# Side-chain changes in a minibinder against a DUF6705 protein

The target was a DUF6705 domain-containing protein from Flavobacteriales, possibly a single domain of it. Its binding site spanned several strands and their surrounding loops, with a mix of charged, aromatic and glycine residues.

Target sequence: MKNILVIILALSINQLLGQNCTSYTEVPLRTWTDIPENQCYYLKDIDNEFVDYSGTWKGTWNNKTIYITFSKVSAHYDDFDKYYEDVLIGKFKVLDMSGGVLFDNTNSSAKPKIRGGGPVKDQSKYSFSYTDRDICNIGGRIEISFSNPSKTQLNWKYSQDSQMIYPSCPYYGSANFPEALPKSTVLTKQ

Starting 63-residue minibinder: KQTFYYGNLKITTMLVDVLIRPDIVLFEYAARILDLKTGEETRADIFVLIDKKGKVEVNVRYR

Predicted structure:
């Protein structure tokens, strides 16, 4: 899959602009059938699942505190799938024991590091991909779910990918490679 | 978009970014991966890293 995959992927270089829609064909966010491209389909959070995830959540690990804010982006156009979708994004701020800021993208206008992948089929979970361009493109998959009926606590699981760290990475060979996100914790709604 | 097959997987990709550094080139693809045995389809990001010696590393990051 190495050299042949690279050659094949490098040959696919085209982008198209999104569609102008006067109206949408709305379907539930939890639709698992194939969705037609370029026909103004919109996977919408009709049941308002995102309202309970939205807001700021606090967790701690390794003497650090994280504040994660989830926000809904309505009718995000997906250039790959050519339809619209409600998604969650995540932005975070991490503090050390003394309250010093270790990581903060809460006010960034850049592409969010935590981008919604959608509900997990047949489960009360939502997934994200995480990619941190400030830490040499490390990342992985994040899953969240409520741990209590009042929806004031979230189970958080981050499965970091195993990947090569290239030599020009600022943290290459570092004894203290940055860790911006916990692997497994419970977050409390603020 | 390009489509190819690997084992039981049908993989559809679209190049979305290229990062050039002195020691590597990194290609980022949006992707859908269909498991032909189960019918399960997953969205992913695929990162292809090539170093100066032509060594290739592929990382699939599921959504």
């Amino acid at each position: 899959m190495k050299n042949i995959l690279v050659i094949i992927l490098a040959l696919s270089i085209n982008q198209l602009l999104g569609q102008n829609c006067t109206s949408y064909t709305e379907v539930p966010l939890r639709t698992w059938t194939d969705i037609p491209e370029n026909q103004c389909y919109y996977l919408k959070d009709i049941d308002n699942e995102f309202v309970d995830y939205s807001g700021t959540w606090k967790g701690t690990w390794n003497n650090k505190t994280i504040y994660i804010t989830f926000s809904k982006v309505s009718a995000h156009y997906d250039d790959f799938d050519k339809y619209y979708e409600d998604v969650l994004i995540g932005k975070f701020k991490v503090l050390d024991m003394s309250g010093g800021v270790l990581f903060d993208n809460t006010n960034s206008s850049a592409k969010p590091k935590i981008r919604g992948g959608g509900p997990v089929k047949d489960q009360s979970k939502y997934s994200f991909s995480y990619t941190d361009r400030d830490i040499c493109n490390i990342g992985g998959r994040i899953e969240i779910s409520f741990s209590n009926p009042s929806k004031t606590q979230l189970n958080w699981k981050y499965s970091q990918d195993s990947q090569m760290i290239y030599p020009s990475c600022p943290y290459y060979g570092s004894a203290n490679f940055p860790e911006a996100l916990p692997k497994s914790t419970v977050l409390t709604k603020q | 978009k390009q489509t190819f097959y690997y084992g039981n997987l049908k993989i559809t990709t679209m190049l979305v970014d290229v990062l050039i550094r002195p020691d590597i080139v990194l290609f980022e693809y949006a992707a859908r991966i269909l498991d032909l045995k189960t019918g399960e389809e997953t969205r992913a990001d695929i990162f292809v890293l090539i170093d100066k010696k032509g060594k290739v590393e592929v990382n699939v990051r599921y959504r």

All structures and binding effects here were computed rather than measured, so they may be mistaken.

## A31V/V56Y

Binder A31, in strand 3, grazed target F80, while V56, in strand 5, rested against target K2 and V6. Changing both was predicted to impair binding.

V31 still only brushed F80, and Y56 found no lasting partner. The lost packing may explain the result, though neither change was tried alone. The starting design stayed.

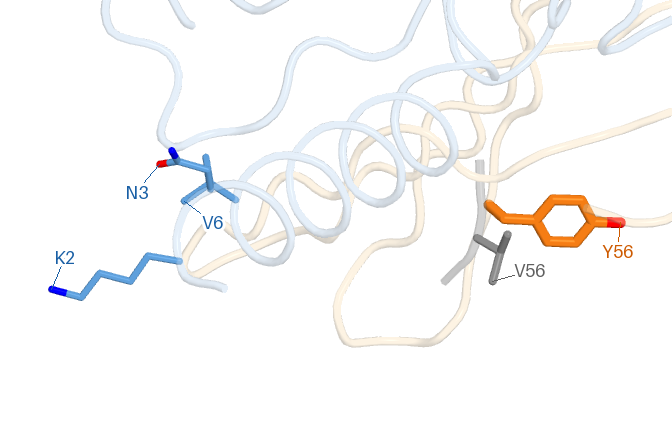
V56Y near target K2, N3 and V6, with the old side chain gray, the new one orange and target residues blue. Dashes in these pictures mark polar contacts in a single prediction; the description keeps to bonds found in a majority of the models.

## I24T/Y29F

In binder strand 3, I24 lay against target Y166 and Y29 against target L9. With both changes, the complex was expected to form less readily.

T24 still met Y166, but F29 had no steady contact. Either threonine's smaller nonpolar surface or the lost L9 contact could have been responsible. The pair was dropped.

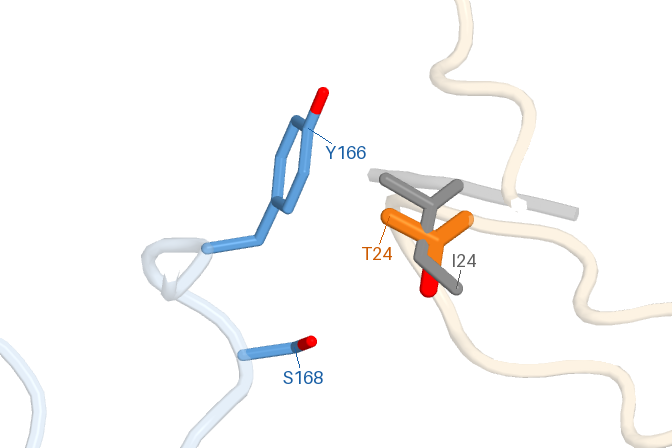
I24T beside target Y166 and S168.

## R63Y

The binder's terminal R63 touched target G117 and hydrogen-bonded through its backbone to S127 and R141, but sat near the target's positive R115. In the R63Y variant, the modelled hold on the target was stronger.

Y63 hydrogen-bonded to R115 and lay across R115, G116, G117 and S129. The neutral ring probably relieved repulsion while covering the flat glycine surface. This became the best design so far.

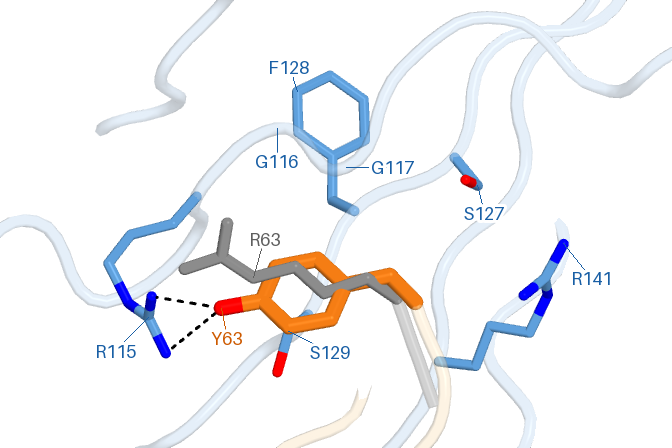
R63Y with target R115, G116, G117, S129 and R141.

## D45E/Y63R

Binder D45, in strand 4, formed a salt bridge with target R115 and a hydrogen bond with S129. This candidate lengthened it and returned Y63, also against R115, to arginine. Relative to the best design so far, the pair strengthened the predicted association.

E45 kept both partners, while R63 now paired with target D78 and E85. The candidate differed from the start only by D45E, so that change accounted for the gain over the start. Glutamate's extra reach may have arranged the charges around R115 more favorably. This design was carried forward.

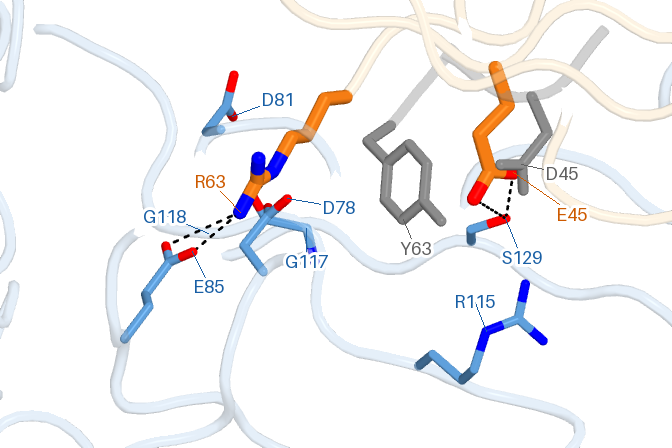
D45E/Y63R with target D78, E85, R115, G117 and S129.

## R61Q

Binder R61, in strand 5, lay over target G139 and G140, paired with D161, and hydrogen-bonded to S129, T131 and nearby backbone. Glutamine here was predicted to impair binding severely.

Q61 hydrogen-bonded to S129, D161 and the Y130 backbone, but lost the salt bridge, the T131 bond and much of the packing. It was probably too short, as well as uncharged, and R61 stayed.

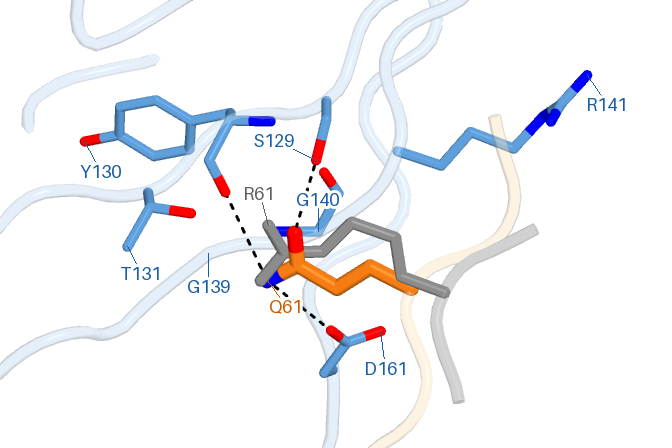
R61Q among target S129, T131, G140 and D161.

## A30P/N59Q

Binder A30, in strand 3, touched target F80, and N59, in strand 5, touched target D161. Once both were changed, the complex was predicted to form less readily.

P30 stayed on F80, although binder T12 lost it, and Q59 shifted to target Q163. Proline lacks a backbone NH and may have disturbed the sheet, but the two effects could not be separated. Neither change was kept.

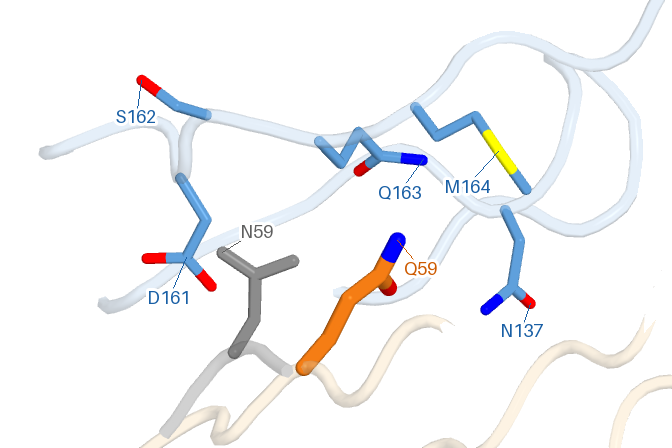
N59Q near target D161, S162 and Q163.

## E41V

Binder E41, in strand 4, sat close to another negative charge, target D34. In the E41V variant, the binder's computed grip was stronger.

V41 nestled against target T33 and D34 and made a backbone-to-backbone hydrogen bond with W32. Removing the repulsion likely let the strand approach this loop, and valine also suits strands well. The change was carried forward.

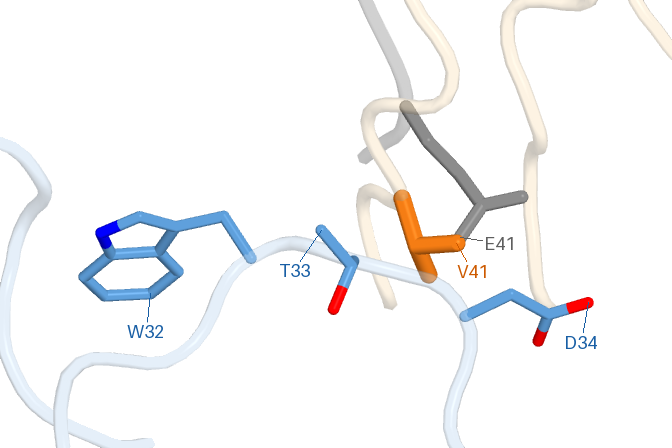
E41V beside target W32, T33 and D34.

## E57P

Binder E57, in strand 5, leaned on target Q163 and M164 and hydrogen-bonded to the M164 backbone. Compared with the best design so far, E57P left the predicted association about the same.

P57 made no steady target contact, suggesting that those interactions contributed little or were offset elsewhere. E57 was retained.

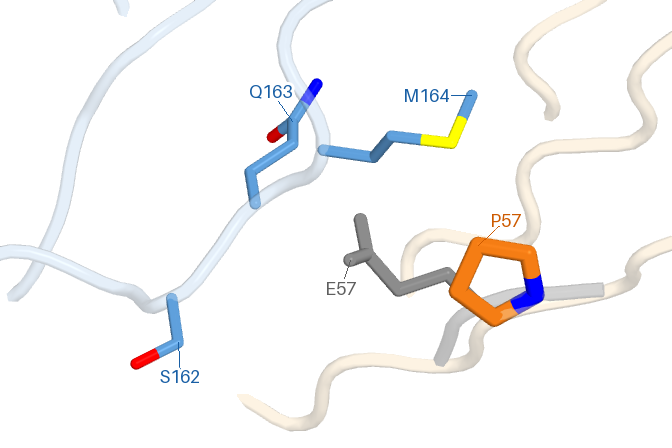
E57P near target S162, Q163 and M164.

## K1I/I24M

The binder's N-terminal K1 paired with target E37 and engaged F80 through packing and a hydrogen bond to its backbone. Binder I24 rested on target Y166. Together, the changes were predicted to impair binding.

M24 preserved the Y166 contact, whereas I1 lost all of lysine's interactions. That loss was a plausible cause, though methionine could have contributed. The candidate was set aside.

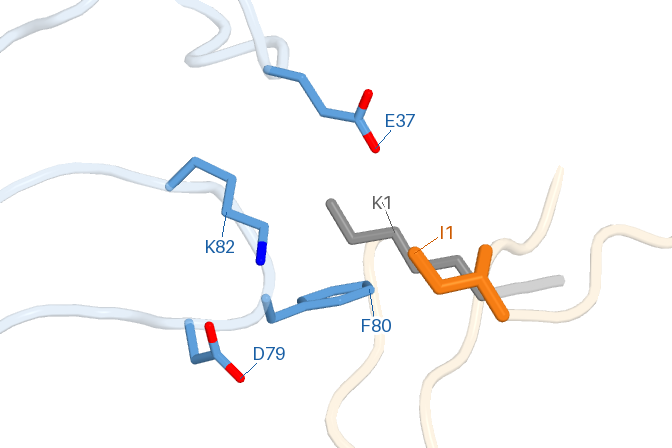
K1I with target E37, D79, F80 and K82.

## R61K

Binder R61 still linked target D161 to S129, Y130 and T131 across the glycines. With lysine in its place, the complex was expected to form less readily.

K61 retained the salt bridge and glycine packing but none of the hydrogen bonds. Taken with R61Q, this suggested that the site favored arginine's combination of charge, reach and several hydrogen-bond donors. R61 stayed.

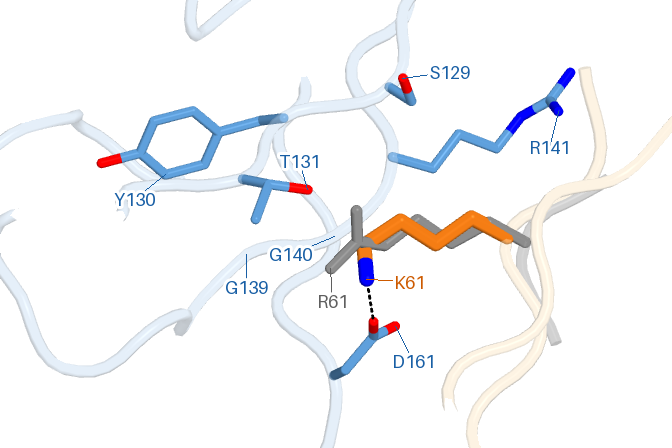
R61K among target S129, Y130, T131 and D161.

## R21N

Binder R21, in strand 2, lay against target Y166. In the R21N variant, the modelled hold was essentially unchanged.

The shorter N21 only skimmed target Y166 and S168, so this contact was probably dispensable. The change was not adopted.

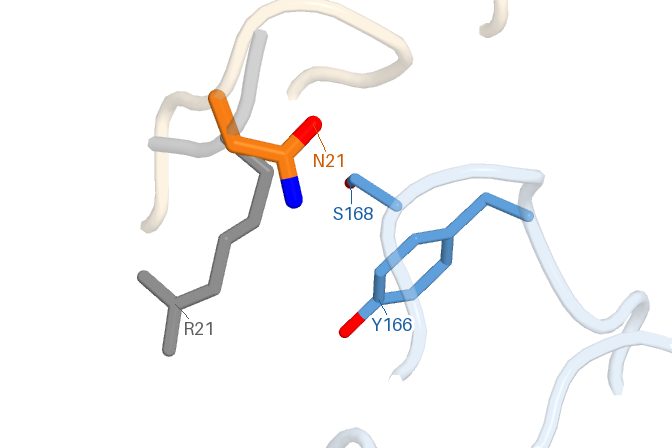
R21N beside target Y166 and S168.

## R32K

Binder R32, in strand 3, formed salt bridges with target E37 and D81, touched F80 and hydrogen-bonded to its backbone. Against the best design so far, R32K did not appreciably alter the predicted association.

K32 stayed on F80 and paired with target D34 instead. These acidic loops apparently offered alternative partners for a flexible positive side chain. R32 was kept.

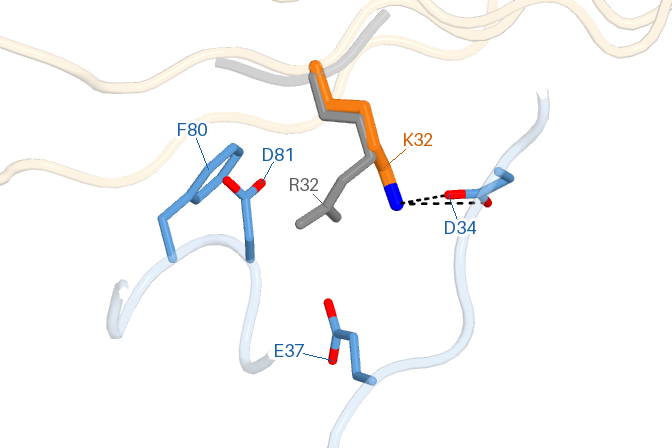
R32K with target D34, E37, F80 and D81.

## E57Q

This candidate removed the charge from binder E57, which contacted target Q163 and M164. It made little difference to predicted binding.

Q57 preserved those contacts and added a hydrogen bond to the target's S162 backbone. Charge therefore seemed unimportant here, and the design stayed as it was.

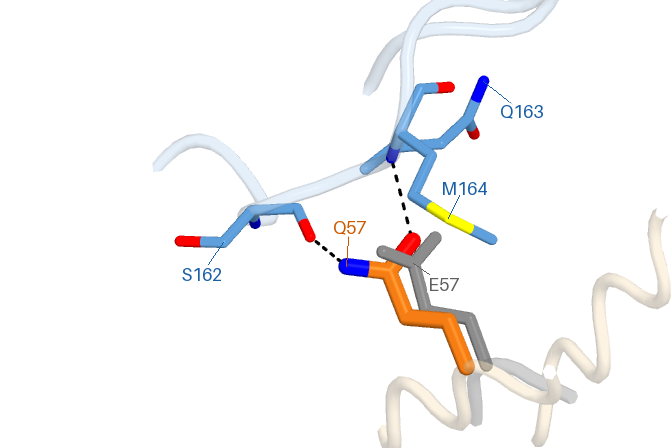
E57Q near target S162, Q163 and M164.

## E57D

Aspartate kept binder E57's charge but shortened its reach toward target Q163 and M164. With this change, the complex was expected to form about as readily.

D57 held on to M164 and its backbone but no longer touched Q163, again suggesting a tolerant position. It was not carried forward.

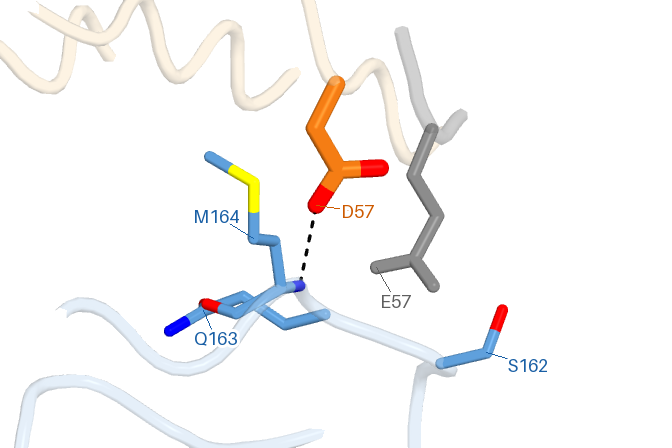
E57D alongside target S162, Q163 and M164.

## L49F

Binder L49, in strand 4, also sat against target Q163 and M164. In the L49F variant, the predicted hold was about the same.

F49 met the same two residues, so the larger ring apparently fitted without adding much. L49 stayed.

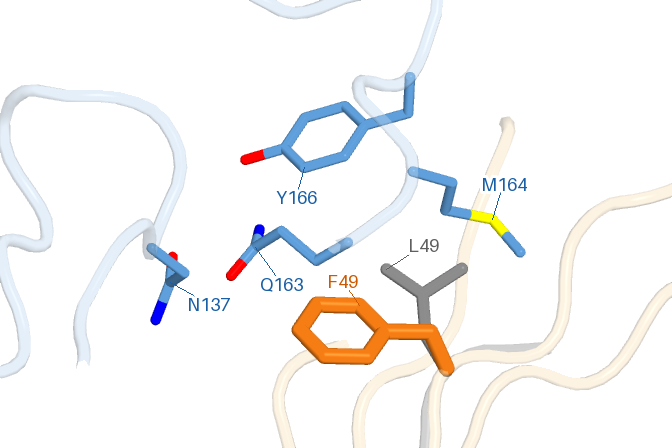
L49F with target N137, Q163, M164 and Y166.

## The overall best design: E41V/D45E

The best design carried E41V/D45E. It was predicted to bind far better than the start, with a confidently modelled interface.

Final sequence: KQTFYYGNLKITTMLVDVLIRPDIVLFEYAARILDLKTGEVTRAEIFVLIDKKGKVEVNVRYR

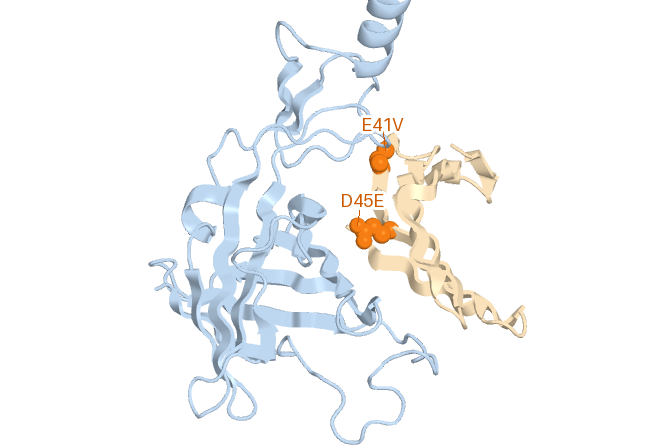
The whole final complex, with the target pale blue, the binder pale orange and the E41V/D45E side chains as orange spheres.

## What this target wants from a binder

The predictions most clearly favored arginine at binder position 61, lying over target G139 and G140 and joining D161 to the S129–T131 strand. They preferred glutamate to aspartate at 45, facing target R115, and uncharged valine to glutamate at 41, beside target D34. Tyrosine at 63 helped alongside D45 but was never tried with E45.

Around these, the favored design placed positive side chains at 1, 32, 43 and 63 against the target's acidic loops, and nonpolar ones against target F80 and Y166. Binder positions 21, 32, 49 and 57 tolerated the replacements tried.

The predictions argued against replacing R61 and against placing like charges beside target D34 or R115. Less certainly, since these changes came in pairs, they disfavored removing the binder's K1, replacing I24, or putting proline at 30 or tyrosine at 56.